Biochemist: The target is a DnaB-like helicase N-terminal domain-containing protein from Corynebacterium.

Target sequence: MVTDINLNIEVTISSSEACLLGAMMHNRDTERLQAIATTLDADDFESPIFAHIFTAMADLLSQSRPCDAATVRSHLEAQGAHEALPADAINSTVVGLLTLGAIDLHVGEYARQVVSTV

Starting minibinder: SRSAAEEEAVRAFRERRDRARDILIDFLRSSGLDDDTIRKELAKFDAAFSRVEDDGPTFASLFRALSDFFTDVISDYDLDLDKFADFMAANQ

Here is the predicted structure of the unmutated complex.
Amino acid sequence: MVTDINLNIEVTISSSEACLLGAMMHNRDTERLQAIATTLDADDFESPIFAHIFTAMADLLSQSRPCDAATVRSHLEAQGAHEALPADAINSTVVGLLTLGAIDLHVGEYARQVVSTV
Amino acid sequence: SRSAAEEEAVRAFRERRDRARDILIDFLRSSGLDDDTIRKELAKFDAAFSRVEDDGPTFASLFRALSDFFTDVISDYDLDLDKFADFMAANQ
Repeated sequence: MVTDINLNIEVTISSSEACLLGAMMHNRDTERLQAIATTLDADDFESPIFAHIFTAMADLLSQSRPCDAATVRSHLEAQGAHEALPADAINSTVVGLLTLGAIDLHVGEYARQVVSTV
Repeated sequence: SRSAAEEEAVRAFRERRDRARDILIDFLRSSGLDDDTIRKELAKFDAAFSRVEDDGPTFASLFRALSDFFTDVISDYDLDLDKFADFMAANQ
């Protein structure tokens, strides 16, 4: 019998993780984003694809570069999609994060929620 | 009859769905699509998200529905993902 849980949703998608990443893609305050990136770790993310997106954002922020969706996607491509993350899955996830971030805009609060969840 | 927790989940889902629906309208208009096409897409949006609600909405099912629907819209009309990103950032 097919279960309600498919292969890529074996773990629950956290609303705090998704909202945080979406809000980070929309935020222009590099110093605030850098503070968030130093407070969290990729291991704090339950979703593997969110962990990879966060890692790309943290890498960009460590270079004082923007972590907007286009820059993150380009960074992940430059790292090589050989990390077994299909481009379609990355793009679909980014679309979801962008949409979610546009409707929930409290970056600092979401960061605190993610830290509390772990 | 639903529990208080289920009622809150539905309320949170509906709030996010309604905001996403408004963004969809604005995005499609900014992309130059005509009113008949936009009306068809809204009907598809409403049907898809009604099914999610009927199945007991969770954040995961909302996120998958948002991701799938907007990805399909971008692909179906050969729209630009980077322009979608710029549009979404401007609507903060």

Structural biologist: All structures here are modelled, and their binding effects are predicted rather than measured.

Biochemist: Would changing the binder's Ile23 to Met and Met88 to Gln be a step backward?

Structural biologist: No, the prediction is more like standing still. In helix 1, position 23 trades the target's Ala102 and Ile103 for Thr99. In helix 4, Gln88 leaves target Ala102, meets His26 and hydrogen-bonds to the Leu98 backbone. Elsewhere, binder Arg16 loses its salt bridge to target Asp104. Gains and losses may cancel, and the starting design remains the incumbent.

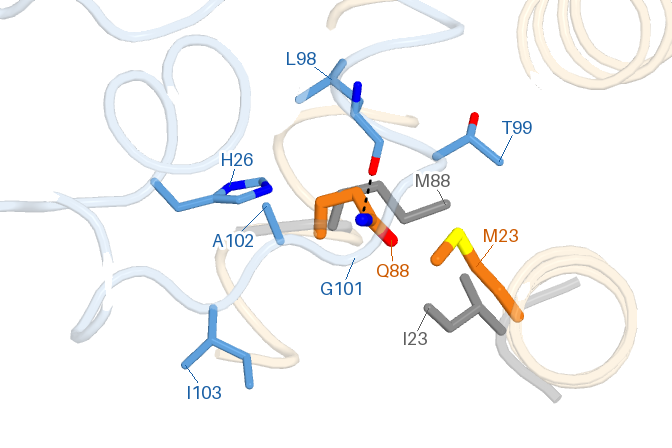
Met88 to Gln and Ile23 to Met, with old side chains gray, new ones orange and target residues, including His26, Leu98 and Ile103, blue. The close-ups each come from a single predicted structure, whose polar contacts are dashed; the description keeps to bonds found in a majority of the models.

Biochemist: Where does a variant with Asn91 to Ser and Gln92 to Arg stand relative to the incumbent?

Structural biologist: Level in predicted binding, so neither edit stays. At the binder's tail, the longer Arg92 keeps target His26, reaches Ala102 and hydrogen-bonds to the Gly101 and Asp104 backbones. However, Ser91 has no stable contact, and the binder's Arg16 salt bridge disappears.

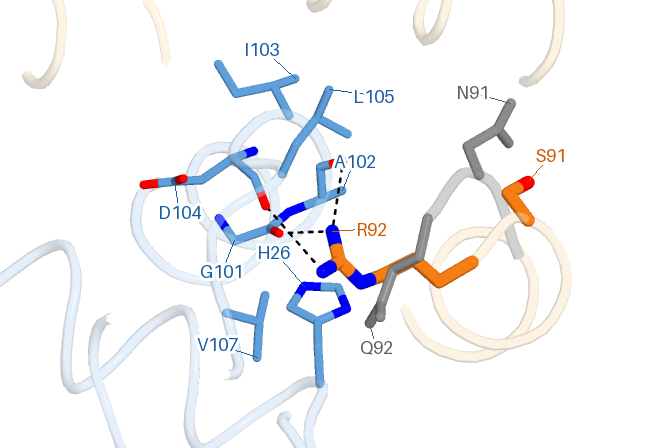
Gln92 to Arg and Asn91 to Ser near target His26, Gly101, Ala102 and Asp104.

Biochemist: Would the Thr71 to Ser variant bind less well?

Structural biologist: No, it is expected to bind about as well. In helix 3, threonine only grazes target Ser92 and Val95, while serine hydrogen-bonds to Ser92. That bond may merely replace one to water. Thr71 stays.

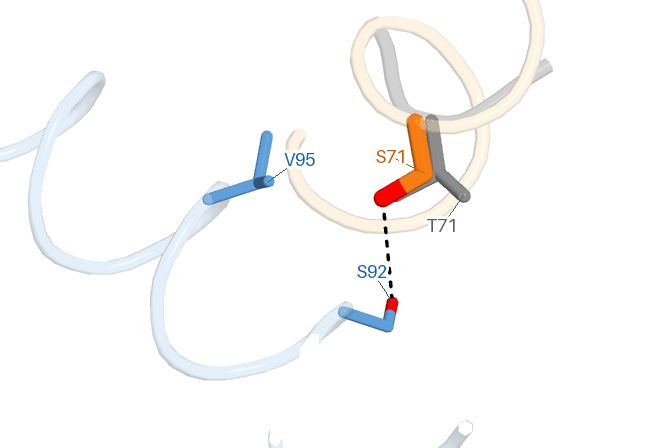
Thr71 to Ser beside target Ser92 and Val95.

Biochemist: If we change Asp68 to Ser and Ile74 to Met, does the binder hold on any differently?

Structural biologist: Yes, it is predicted to hold on better, and this becomes the incumbent. Both helix 3 positions keep their target partners: 68 brushes Ser92 and 74 rests against Val95. Elsewhere, binder Phe63 gains target Ile13, binder Leu81 gains target Ala69, and binder Ser67 forms a backbone hydrogen bond with target Ser92, though some other packing is lost. Flexible methionine or the removed charge may help the helix settle, but neither edit can be credited alone.

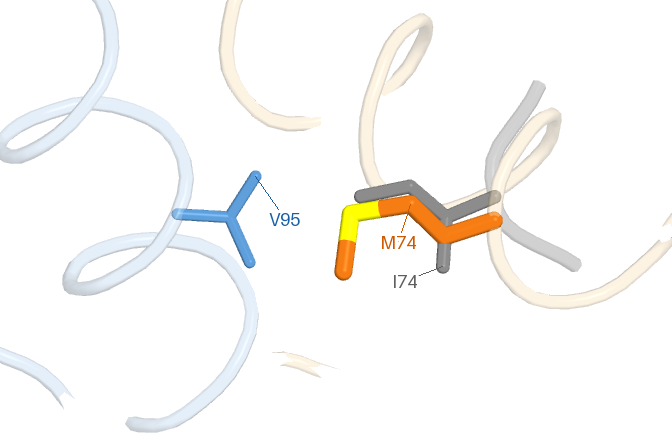
Ile74 to Met beside target Val95.

Biochemist: Would Asp78 to Gly set this binder back?

Structural biologist: No, computed binding stands still, so Asp78 stays. Neither residue makes lasting contact with the target from this loop, which may explain why the side chain seems dispensable.

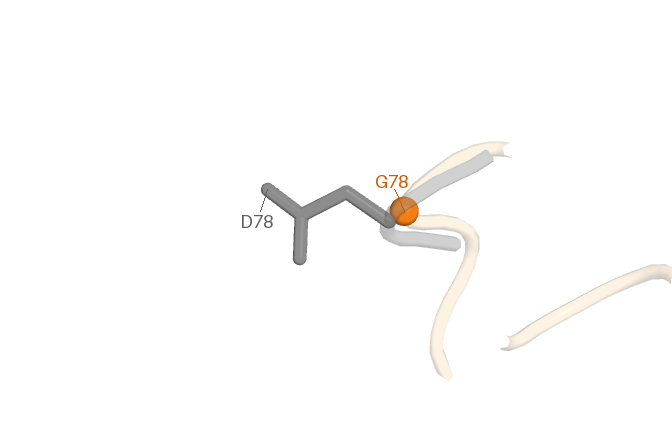
Asp78 to Gly, with no target residue close enough to draw.

Biochemist: Where does Phe63 to Asn with Arg64 to Met stand?

Structural biologist: Behind the incumbent in predicted binding, so both are dropped. From helix 3, Phe63 covers a largely hydrophobic target patch that includes Ala18, Phe50, Gly96, Leu97 and Leu100. Small, polar asparagine hardly reaches it. Met64 also gives up arginine's faint contacts with target Glu10, Val11 and Ile13. Losing the ring is the likelier cause, although the edits come together.

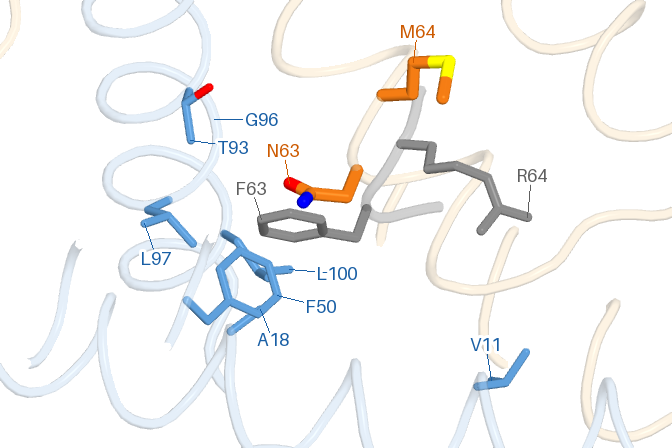
Phe63 to Asn and Arg64 to Met near target Val11, Ala18, Phe50 and Leu97.

Biochemist: Would the Asp82 to Trp variant bind less well than the incumbent?

Structural biologist: Yes, less well by prediction, so Asp82 stays. In the incumbent, this helix 4 aspartate only skims target Ala70. Tryptophan lies against target Arg73, Asn91 and Val94, but the whole binder shifts. Despite new contacts elsewhere, its Arg19 and Ile23 leave target Ile103, and its Phe59 leaves target Ser14. Accommodating the bulky ring seems to cost more than it earns.

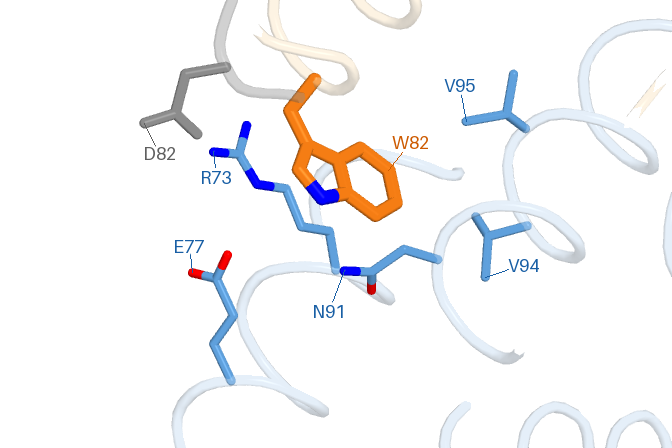
Asp82 to Trp near target Arg73, Asn91 and Val94, with the old binder laid onto the new pose.

Biochemist: If we swap in Ala89 to Asn, does the grip change?

Structural biologist: Not really; the modelled grip is as before, and Ala89 stays. Both residues barely reach target Arg28 from helix 4, so the added amide apparently finds no useful partner.

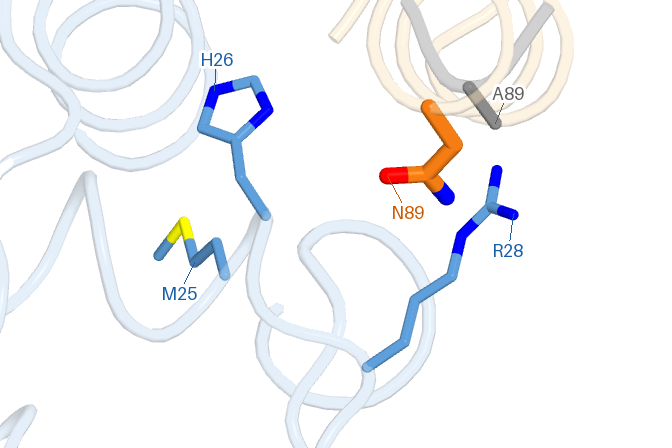
Ala89 to Asn near target Met25, His26 and Arg28.

Biochemist: Would Gln92 to Thr be a step backward?

Structural biologist: No, predicted binding holds steady, and the incumbent stands. The terminal glutamine only brushes target His26 here, and threonine brushes His26 and Leu105. Such light contacts probably contribute little.

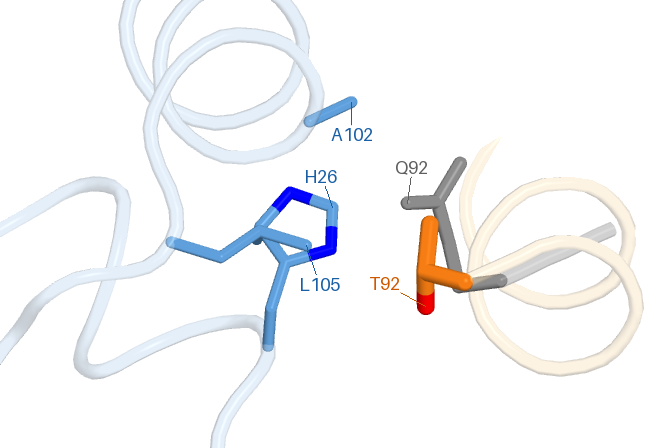
Gln92 to Thr near target His26, Ala102 and Leu105.

Biochemist: Where does Met88 to Phe stand relative to the incumbent?

Structural biologist: Ahead in predicted binding, making it the new incumbent. Both side chains sit against target His26, Leu98 and Ala102, so the partners alone don't explain the gain. A flat, rigid ring may fill that space more snugly than methionine and lose less freedom on binding.

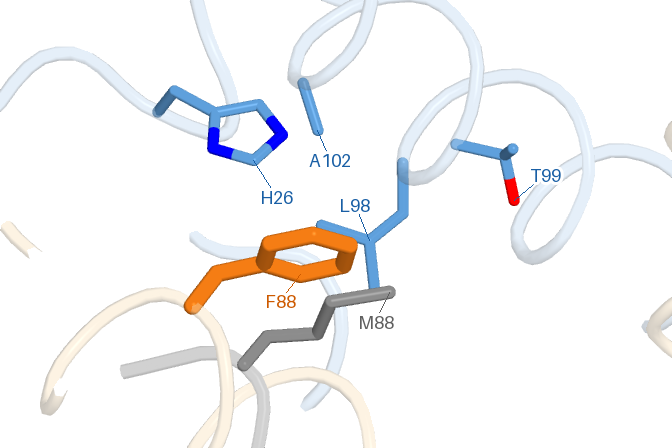
Met88 to Phe among target His26, Leu98, Thr99 and Ala102.

Biochemist: Would a variant with Ala20 to Met and Arg64 to Phe bind less well?

Structural biologist: Yes, computed binding is weaker, so neither is kept. In helix 1, Met20 adds target Thr99 to alanine's contact with Ile103. Phe64 replaces arginine's glancing contacts with packing against target Leu7, Asn8 and Ile13. Yet binder Ile23 loses target Ala102 and Ile103, and binder Arg16 loses target Leu100. Methionine may crowd its neighbours, but either edit could be responsible.

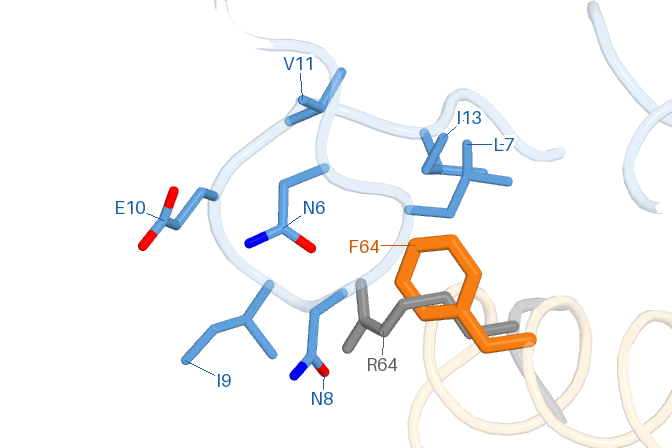
Arg64 to Phe near target Leu7, Asn8, Glu10 and Ile13.

Biochemist: With Ala85 to Ser, does the binder hold on any differently?

Structural biologist: Not according to the prediction, so Ala85 stays. This helix 4 position remains lightly in touch with target Leu98 and exchanges Ala70 for Ala69. The new hydroxyl gains no hydrogen bond to the target, and the similar size may be why it is tolerated.

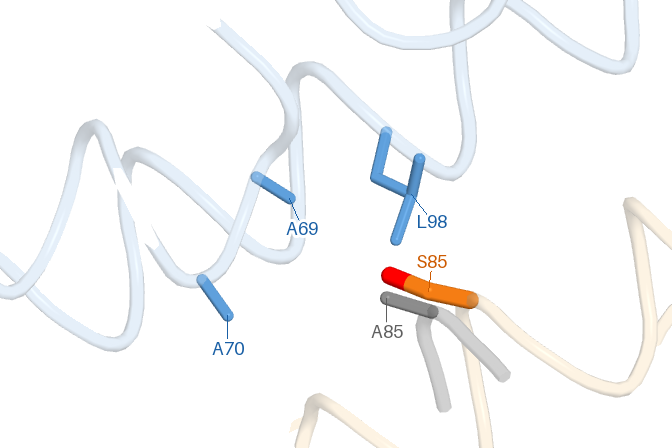
Ala85 to Ser near target Ala69, Ala70 and Leu98.

Biochemist: Would Gln92 to Asn be a setback?

Structural biologist: No, expected binding hardly moves, and Gln92 stays. In this incumbent, glutamine hydrogen-bonds to target His26, whereas the shorter asparagine just grazes Arg28. A bond at the chain's end may be too mobile to matter much.

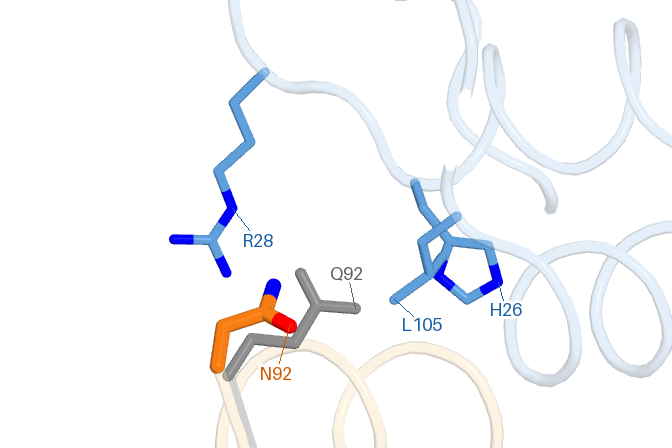
Gln92 to Asn near target His26, Arg28 and Leu105.

Biochemist: How does Arg19 to Thr with Arg64 to Asn compare with the incumbent?

Structural biologist: Level in predicted binding, so neither is adopted. In helix 1, Thr19 meets target Ile103 and His106 as arginine does, suggesting that this packing needs neither length nor charge. Asn64 gives up only marginal contacts with target Ile5, Glu10 and Val11.

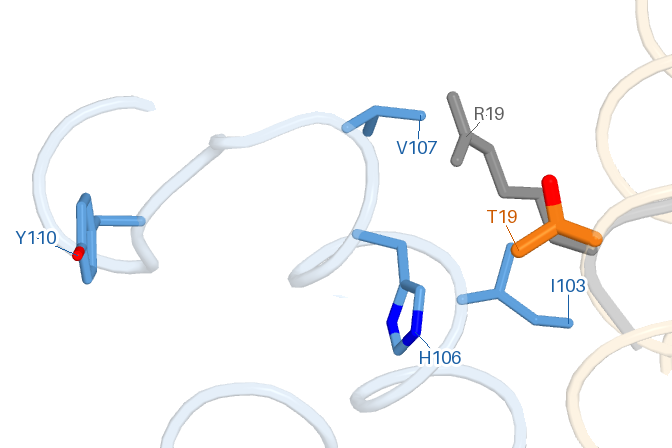
Arg19 to Thr near target Ile103, His106, Val107 and Tyr110.

Biochemist: Would Arg19 to Thr with Ile38 to Val bind less well?

Structural biologist: No, about as well in the model, leaving the incumbent in place. Thr19 again preserves the packing with target Ile103 and His106. Position 38, in helix 2, has no persistent target contact with either side chain.

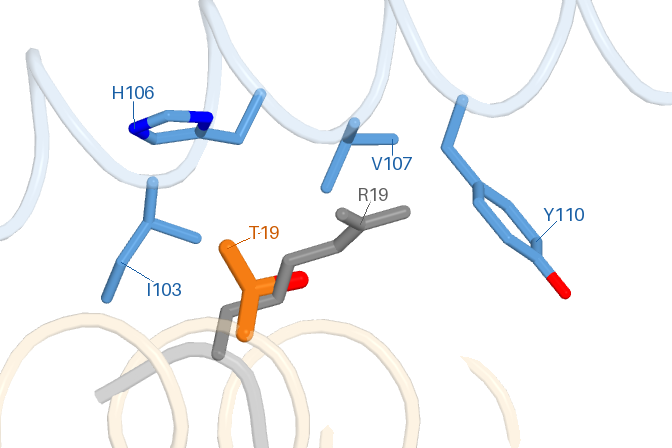
Arg19 to Thr, with target Ile103, His106, Val107 and Tyr110 alongside.

Biochemist: If we combine Arg19 to Thr and Gln92 to Asn, does the hold change?

Structural biologist: Not really; the predicted hold is similar, so the incumbent remains. Thr19 keeps arginine's partners, while Asn92 loses the bond to target His26. The binder also shifts, its Ala60 leaving target Ile13 and its Phe63 leaving target Leu100, so a shift need not bring a penalty.

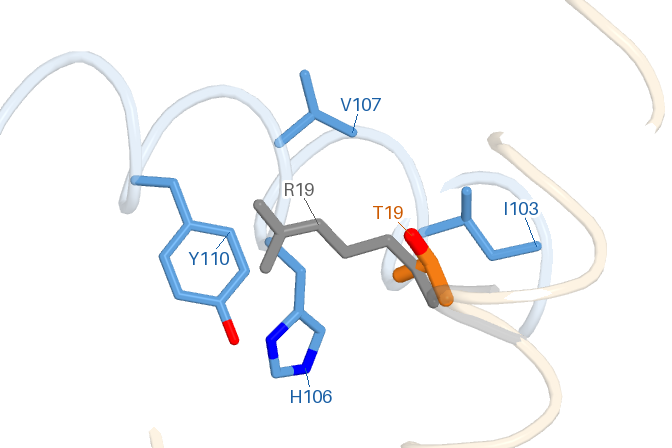
Arg19 to Thr beside target residues including Ile103 and His106.

Biochemist: Would Arg64 to Asn with Thr71 to Ala be a step backward?

Structural biologist: No, more like standing still in predicted binding, and neither is kept. Asn64 again sheds weak contacts. Ala71 still rests on target Ser92 but lacks the hydroxyl for threonine's hydrogen bond. New contacts from binder Ser67 to target Ser92, and a salt bridge from binder Arg19 to target Asp104, may compensate.

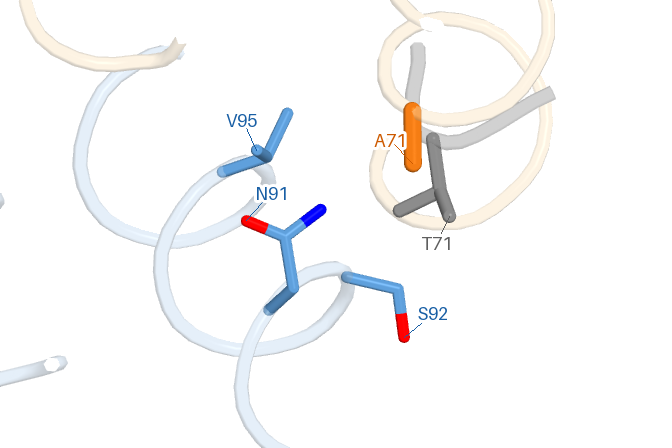
Thr71 to Ala near target Asn91, Ser92 and Val95.

Biochemist: Which design is best overall?

Structural biologist: The one carrying Asp68 to Ser, Ile74 to Met and Met88 to Phe. It is predicted to bind better than the start, with a confidently modelled interface.

Final sequence: SRSAAEEEAVRAFRERRDRARDILIDFLRSSGLDDDTIRKELAKFDAAFSRVEDDGPTFASLFRALSSFFTDVMSDYDLDLDKFADFFAANQ

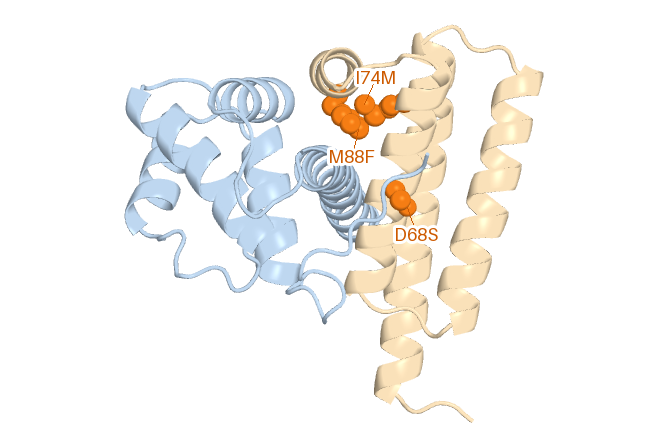
The final complex, with the target pale blue, the binder pale orange and side chains that differ from the start as orange spheres.

Biochemist: What does this target want from a binder?

Structural biologist: The predictions favor a hydrophobic face anchored by aromatic rings. Binder Phe59 and Phe63 cover the target around Ala18 and Leu100, and binder Phe88, the only gain traced to a single edit, meets target His26, Leu98 and Ala102. Binder Ala20 and Ile23 fit against target Ile103, while binder Phe70, Met74 and Phe84 meet target Thr99, Val95 and Leu98 respectively. Met74 is favored together with Ser68.

Around that face, binder Arg16 and Asp82 form salt bridges with target Asp104 and Arg73 in the final model, though neither bridge appears in every variant. Binder positions 19, 71, 78, 85, 89 and 92 tolerate the substitutions tried, and variants adding hydrogen bonds at 71 or 92 show no predicted gain.

The predictions disfavor tryptophan at 82, a small polar residue at 63 paired with Met64, and Met20 paired with Phe64. They favor refining the existing hydrophobic fit, and avoiding bulk that wins new contacts while pulling helix 1 residues off the target's Ile103.